Target, an HTH domain-containing protein: MKTQNDLLGVLSRHIGRERAAGAAALARELGIDTRQLRKLVSELRLEGIAVCAHPRDGYYIAETVEELEETCQFLHARSMHALTLESRLRKIPLSDLIGQLHLRT

Starting design, a 63-residue minibinder: SPLEREGARLRREAKRFLKNGIAQFAANVARNGNPTPEAIEKLKQTIARALELFDEEKAVLAQ

Computed backbone of the complex, before any changes:
């Protein structure tokens, strides 16, 4: 059984965007499918490991502040899109929905 | 401006801190074959600190 730390060990050879590894190659090396790989990536991100993804180049560990910022911006944009969809379903302004989340913290 | 210089200082510090922490992590895995629990924790702390410095840069530039 492969864990997120097994993936992190492999990704230690893929630091920085120029050394990104494709999802299929990483999955093959670990003996898992790509769905399982995405799960392990998510687990690493939840633990605070900056696993970056580039559509053409694959996965890598952030090496620069710019790469780290890009990954955070990407995740932020996905979150905001999901909140926008929720705001449309509920028929309330996005700002009101975000305000409700802030108050619960 | 003074605020732009402070922002630039914070970004440089974040870059240096992240670069050094990543290098230490990579060296640990190269020696051990897999990351040790200590190296993983240091990597998490390095990333968290780099983001704190980046967020502080944004806060300074927003003044």
């Amino acid at each position: 059984m492969k864990t997120q730390n097994d993936l992190l060990g492999v990704l230690s050879r893929h630091i920085g965007r120029e050394r990104a590894a494709g999802a299929a190659a990483l999955a093959r090396e670990l003996g898992i499918d790509t769905r399982q790989l995405r799960k392990l990536v998510s687990e690493l991100r939840l633990e605070g490991i900056a696993v970056c993804a580039h559509p053409r180049d694959g996965y890598y560990i952030a090496e620069t502040v710019e790469e780290l910022e890009e990954t955070c911006q990407f995740l932020h944009a996905r979150s905001m899109h999901a909140l926008t969809l929720e705001s449309r379903l509920r028929k309330i302004p996005l700002s009101d929905l975000i305000g409700q989340l802030h108050l619960r913290t | 401006s003074p605020l732009e210089r402070e922002g630039a200082r914070l970004r440089r510090e974040a870059k240096r801190f992240l670069k050094n922490g990543i290098a230490q992590f990579a060296a640990n895995v190269a020696r051990n074959g897999n990351p040790t629990p200590e190296a993983i924790e240091k990597l998490k702390q390095t990333i968290a600190r780099a983001l704190e410095l980046f967020d502080e840069e944004k806060a300074v530039l927003a003044q």

The site on the target ran from L8, G9, S12 and I15, through E47, I49 and A50, to the stretch from I61 to C72, where nonpolar V65 and L68 lay among acidic E63, E66 and E69. The binder faced it with two helices and the loop between them. All structures were computed, as was every verdict on whether a swap strengthened, weakened or maintained binding; nothing was measured. Each variant was made from the baseline, the best design at that point, and compared with it.

The binder with V29->H was predicted to bind more weakly than the starting design. V29, in the binder's first helix, had rested against target S12. The histidine variant could not be placed reliably on the target, so its contacts offered no explanation.

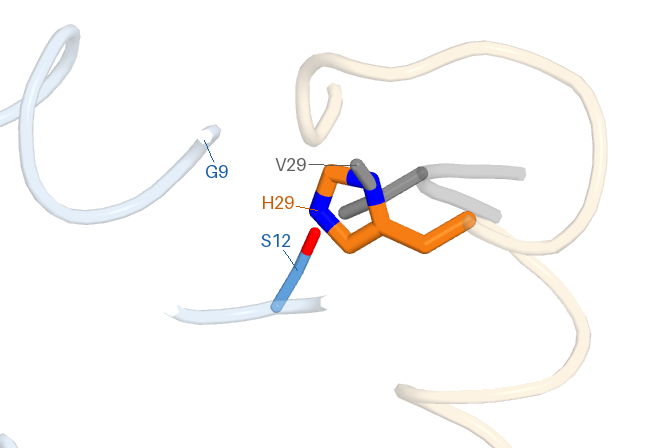
V29->H beside target G9 and S12, with the old side chain in gray, the new one in orange and target residues in blue. Dashes in these pictures mark polar contacts in a single prediction; a bond that most other predictions lack is treated as absent in the text.

For the V29->L variant, predicted binding strength shrank sharply, and again no dependable arrangement of the complex emerged. Leucine is nonpolar and histidine polar, but both are larger than valine, which suggested limited room beside target S12. The binder kept V29.

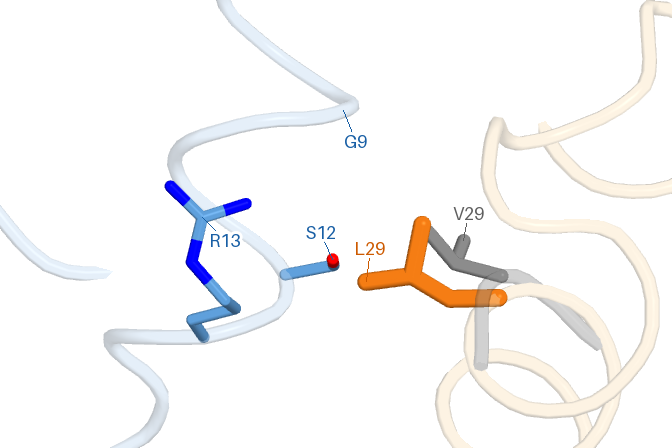
V29->L laid onto the earlier design's pose, with target G9, S12 and R13.

With R11->H, the complex was expected to form about as readily as before. R11, in the binder's first helix, had made a salt bridge with target E66, whereas the shorter, mostly neutral histidine only grazed that residue. The bridge thus seemed dispensable in this setting, but the swap offered no advantage and was not kept.

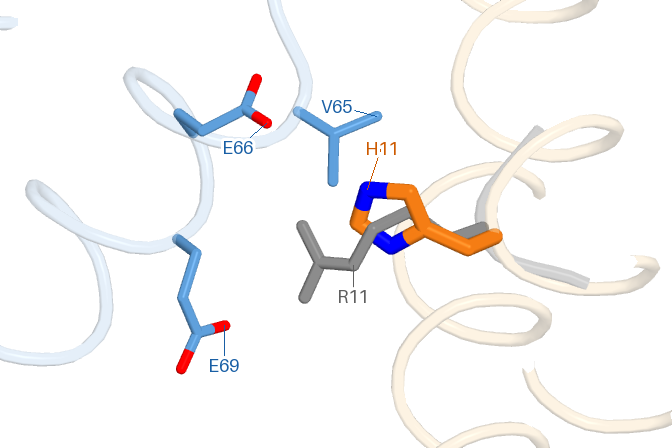
R11->H with target V65, E66 and E69.

After A50->T, the modelled interface was much more stable. Alanine at this position in the binder's second helix had scarcely reached target L68, while threonine sat against it. Its branched side chain probably filled space beside the leucine. Contacts also shifted elsewhere: binder I22 moved from target I15 to E63, binder F25 exchanged target L8 for I15, and binder P35 left target L8. Some of the gain may therefore have come from a reseating of the whole binder. This variant became the baseline.

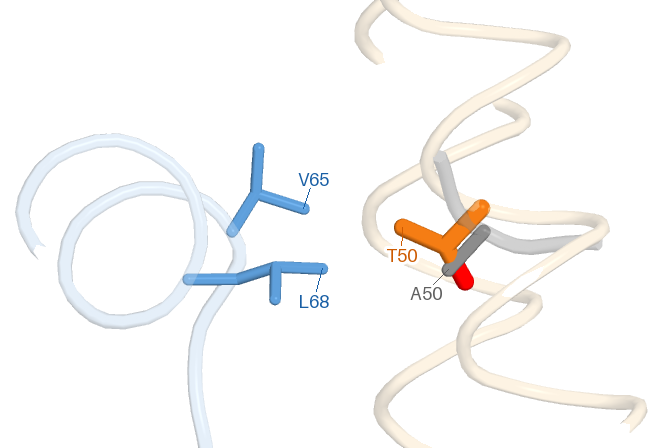
A50->T with target V65 and L68.

The K44->H swap gave a far weaker predicted binder than the new baseline. In the binder's second helix, K44 had lain along target E47 and I49 and formed a salt bridge with E47. Histidine touched target E47 and G48 and hydrogen-bonded to the E47 backbone, while binder F25 lost target S12 and I15 and returned to L8. The hydrogen bond apparently could not replace lysine's charge and long aliphatic stem, and K44 stayed.

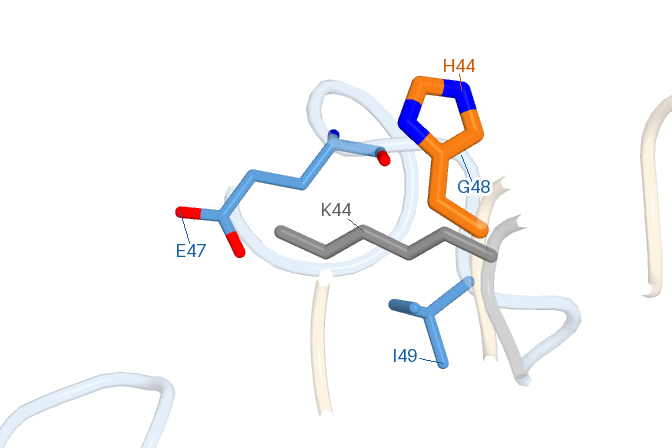
K44->H with target E47, G48 and I49.

For the A26->Y variant, computed binding strength fell. A26, in the binder's first helix, had only brushed target I15, and tyrosine made fuller contact with it. That added contact did not explain the decline, and alanine was retained.

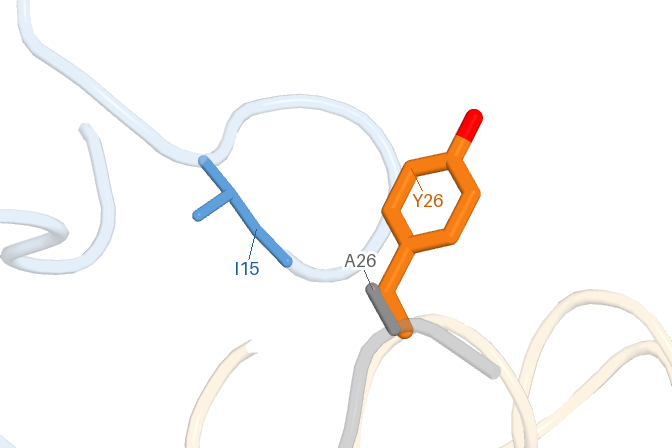
A26->Y with target I15.

With F54->Y, the complex was predicted to form less readily. Both rings leaned on target E69 from the binder's second helix, but the variant lost the salt bridge between binder R11 and target E66. Tyrosine differs only by a hydroxyl, so its extra length or polarity may have been poorly accommodated. The baseline was unchanged.

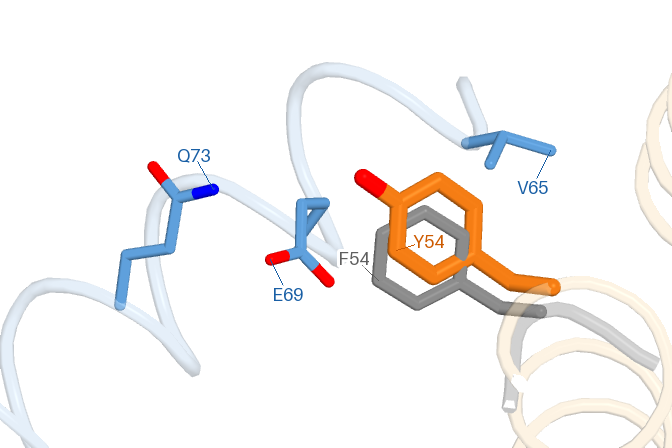
F54->Y with target V65, E69 and Q73.

The interface after A14->L was modelled as far less stable. Like the alanine in the binder's first helix, leucine made only marginal contact with target V65. Neighboring binder K15 lost its hold on V65, and binder I22, F25 and P35 reverted to contacts seen in the starting design. The added bulk seemed to displace the helix, and the swap was dropped.

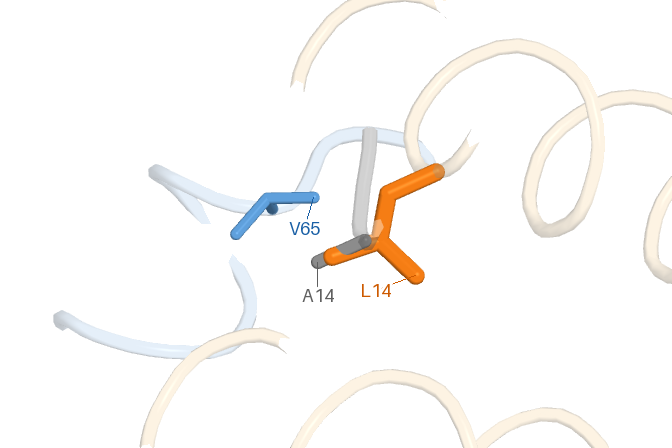
A14->L with target V65.

The binder carrying F25->S was predicted to be far weaker than the baseline. From the binder's first helix, F25 had covered target S12 and I15; with serine, the binding geometry was uncertain. A small polar side chain presumably could not replace the broad nonpolar face of the ring, and F25 was kept.

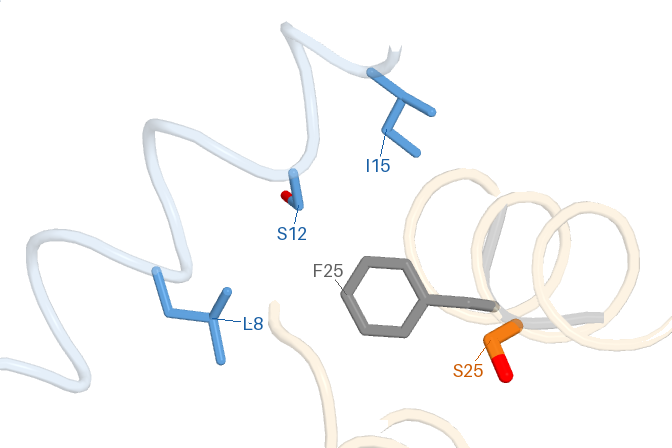
F25->S laid onto the earlier design's pose, with target L8, S12 and I15.

For the R11->N variant, expected binding strength decreased. In this baseline, binder R11 formed salt bridges with both E66 and E69 of the target. Asparagine made no lasting contact, and a new bridge from binder K58 to target E69 apparently did not compensate. Since histidine had been tolerated, reaching the acidic patch may have mattered more than charge alone, although the two swaps were made on different baselines. R11 remained.

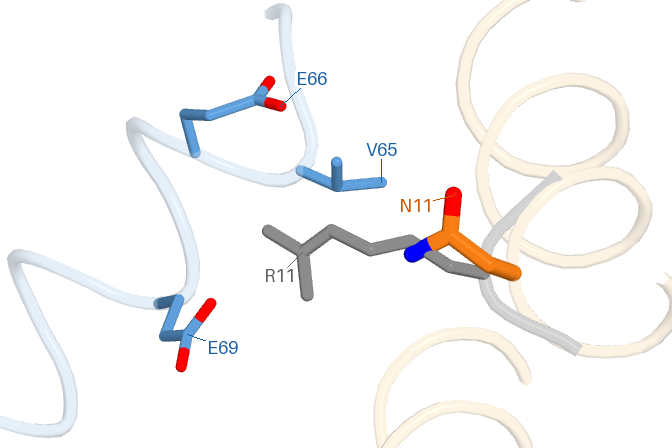
R11->N with target V65, E66 and E69.

With I22->H, the complex was expected to form much less readily. I22, in the binder's first helix, had rested on target E63. Histidine kept that contact and added hydrogen bonds to the backbone of target A62 and E63, but binder L18 lost touch with E63. Burying a polar ring costs it its interactions with water, and the new bonds may not have repaid that cost. The swap was not adopted.

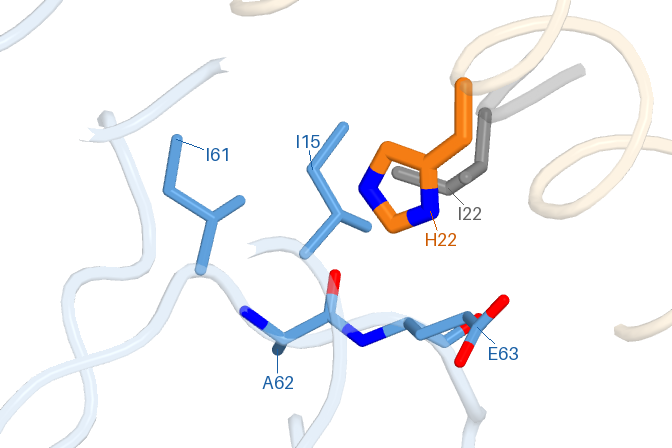
I22->H with target I15, I61, A62 and E63.

After L51->Y, the predicted interface was more stable. L51, in the binder's second helix, had contacted target L68 and C72. Tyrosine preserved both contacts and added a hydrogen bond to the L68 backbone. Binder L18 and F54 also closed onto target L68, and binder I47 onto target I49. This closer fit plausibly outweighed the loss of the salt bridges from binder R11 and K15 to target E66. The variant, carrying T50 and Y51, became the baseline.

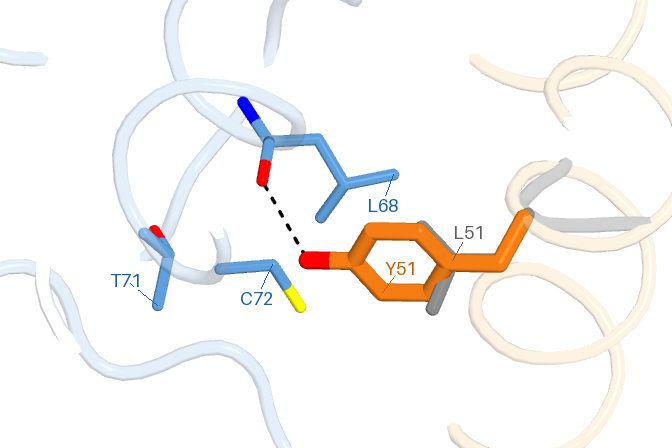
L51->Y with target L68, T71 and C72.

The F54->L swap gave a stronger predicted binder than that baseline. Binder F54 had touched target V65, L68 and E69. Leucine kept V65 and E69, and the salt bridges from binder R11 and K15 to target E66 returned. Together with the earlier tyrosine result at position 54, this suggested that a smaller nonpolar side chain let the nearby charged residues meet. L54 was carried forward with T50 and Y51.

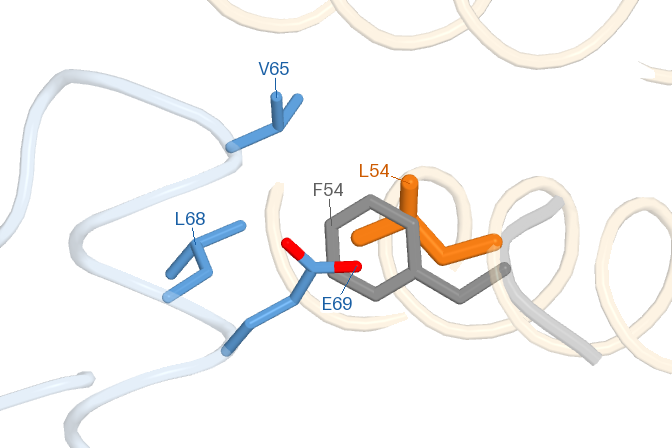
F54->L with target V65, L68 and E69.

When A14->L was made on this baseline, computed binding strength dropped steeply. This time leucine sat firmly against target V65, which alanine had only skimmed, so the contacts alone did not account for the loss. Two large declines on different baselines suggested that the binder's first helix needed a small residue here, and A14 stayed.

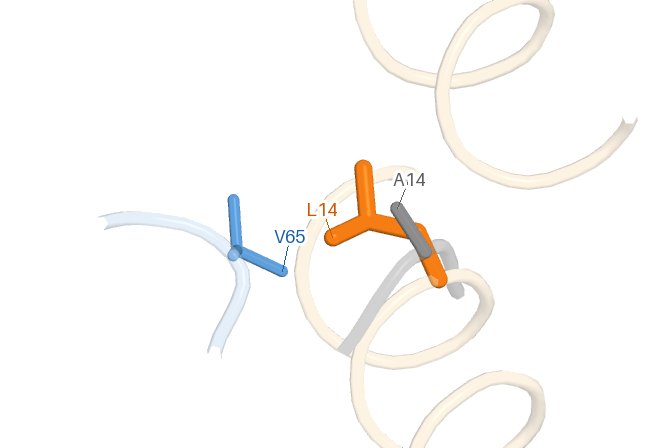
A14->L with target V65.

With I40->A, the complex was predicted to form about as readily as the baseline's. I40, in the binder's second helix, had pressed against target L8, whereas alanine made only glancing contact with target L8 and I49. Binder P35 picked up contact with L8, perhaps offsetting the loss. The baseline kept I40.

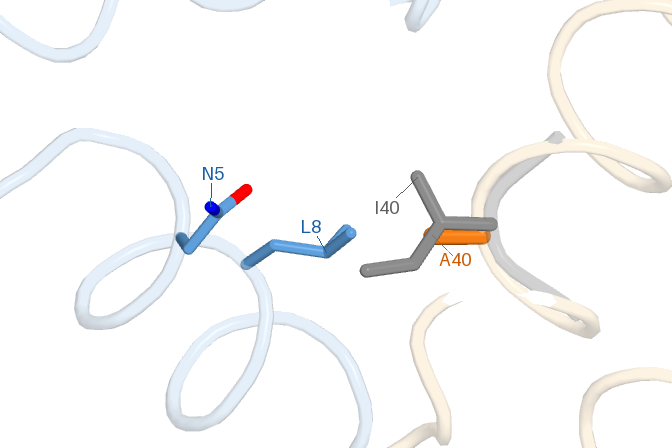
I40->A with target N5 and L8.

The interface after P35->T was modelled as about as stable as before. Proline in the binder's loop had touched target S12, and threonine touched target L8 instead. One peripheral contact seemed to serve as well as the other, and P35 was left in place.

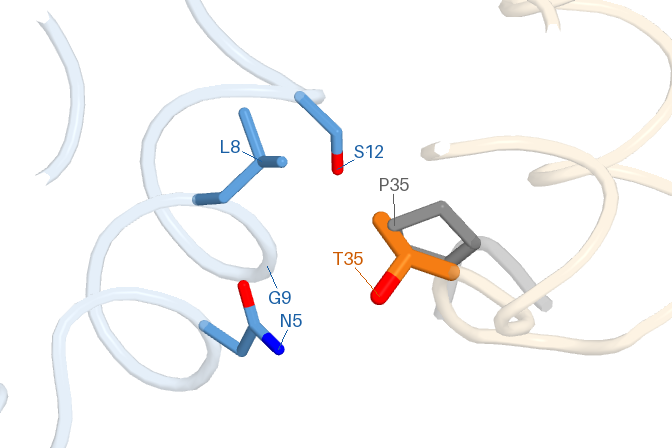
P35->T with target N5, L8, G9 and S12.

The best design overall combined A50->T, L51->Y and F54->L. It was predicted to bind far better than the starting design, and its interface was modelled with confidence.

Final design: SPLEREGARLRREAKRFLKNGIAQFAANVARNGNPTPEAIEKLKQTIARTYELLDEEKAVLAQ

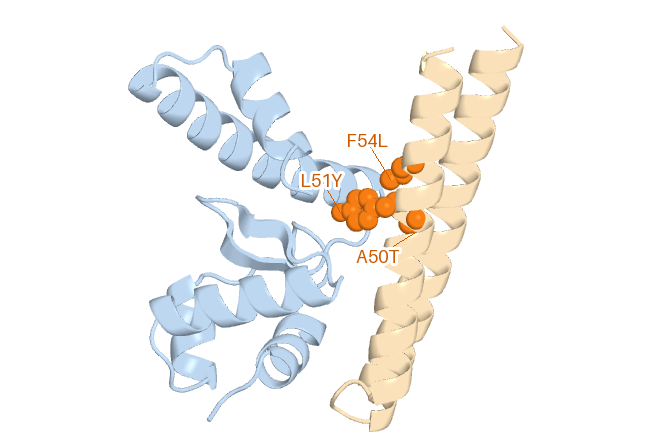
The final complex, with the target in pale blue, the binder in pale orange and the side chains that differ from the start as orange spheres.

Overall, the predictions favored a close fit around target V65, L68 and C72. The binder supplied it with nonpolar L18, a small branched residue at 50, a tyrosine at 51 able to hydrogen-bond to the target backbone, and leucine in preference to an aromatic ring at 54. Along the binder's first helix, they favored a small A14, a nonpolar I22 against target E63, an aromatic F25 over target S12 and I15, and a compact V29. Binder L43 and I47 covered target I49 but were not varied. Long basic side chains suited the target's glutamates, with binder K44 paired to target E47 and, less decisively, binder R11 and K15 to target E66. Binder positions 35 and 40 tolerated the swaps tried.

The predictions argued against extra bulk at binder positions 14, 26 and 29, histidine at 22 or 44, and short polar residues at 11 or 25. A new contact or hydrogen bond was not enough on its own to improve predicted binding.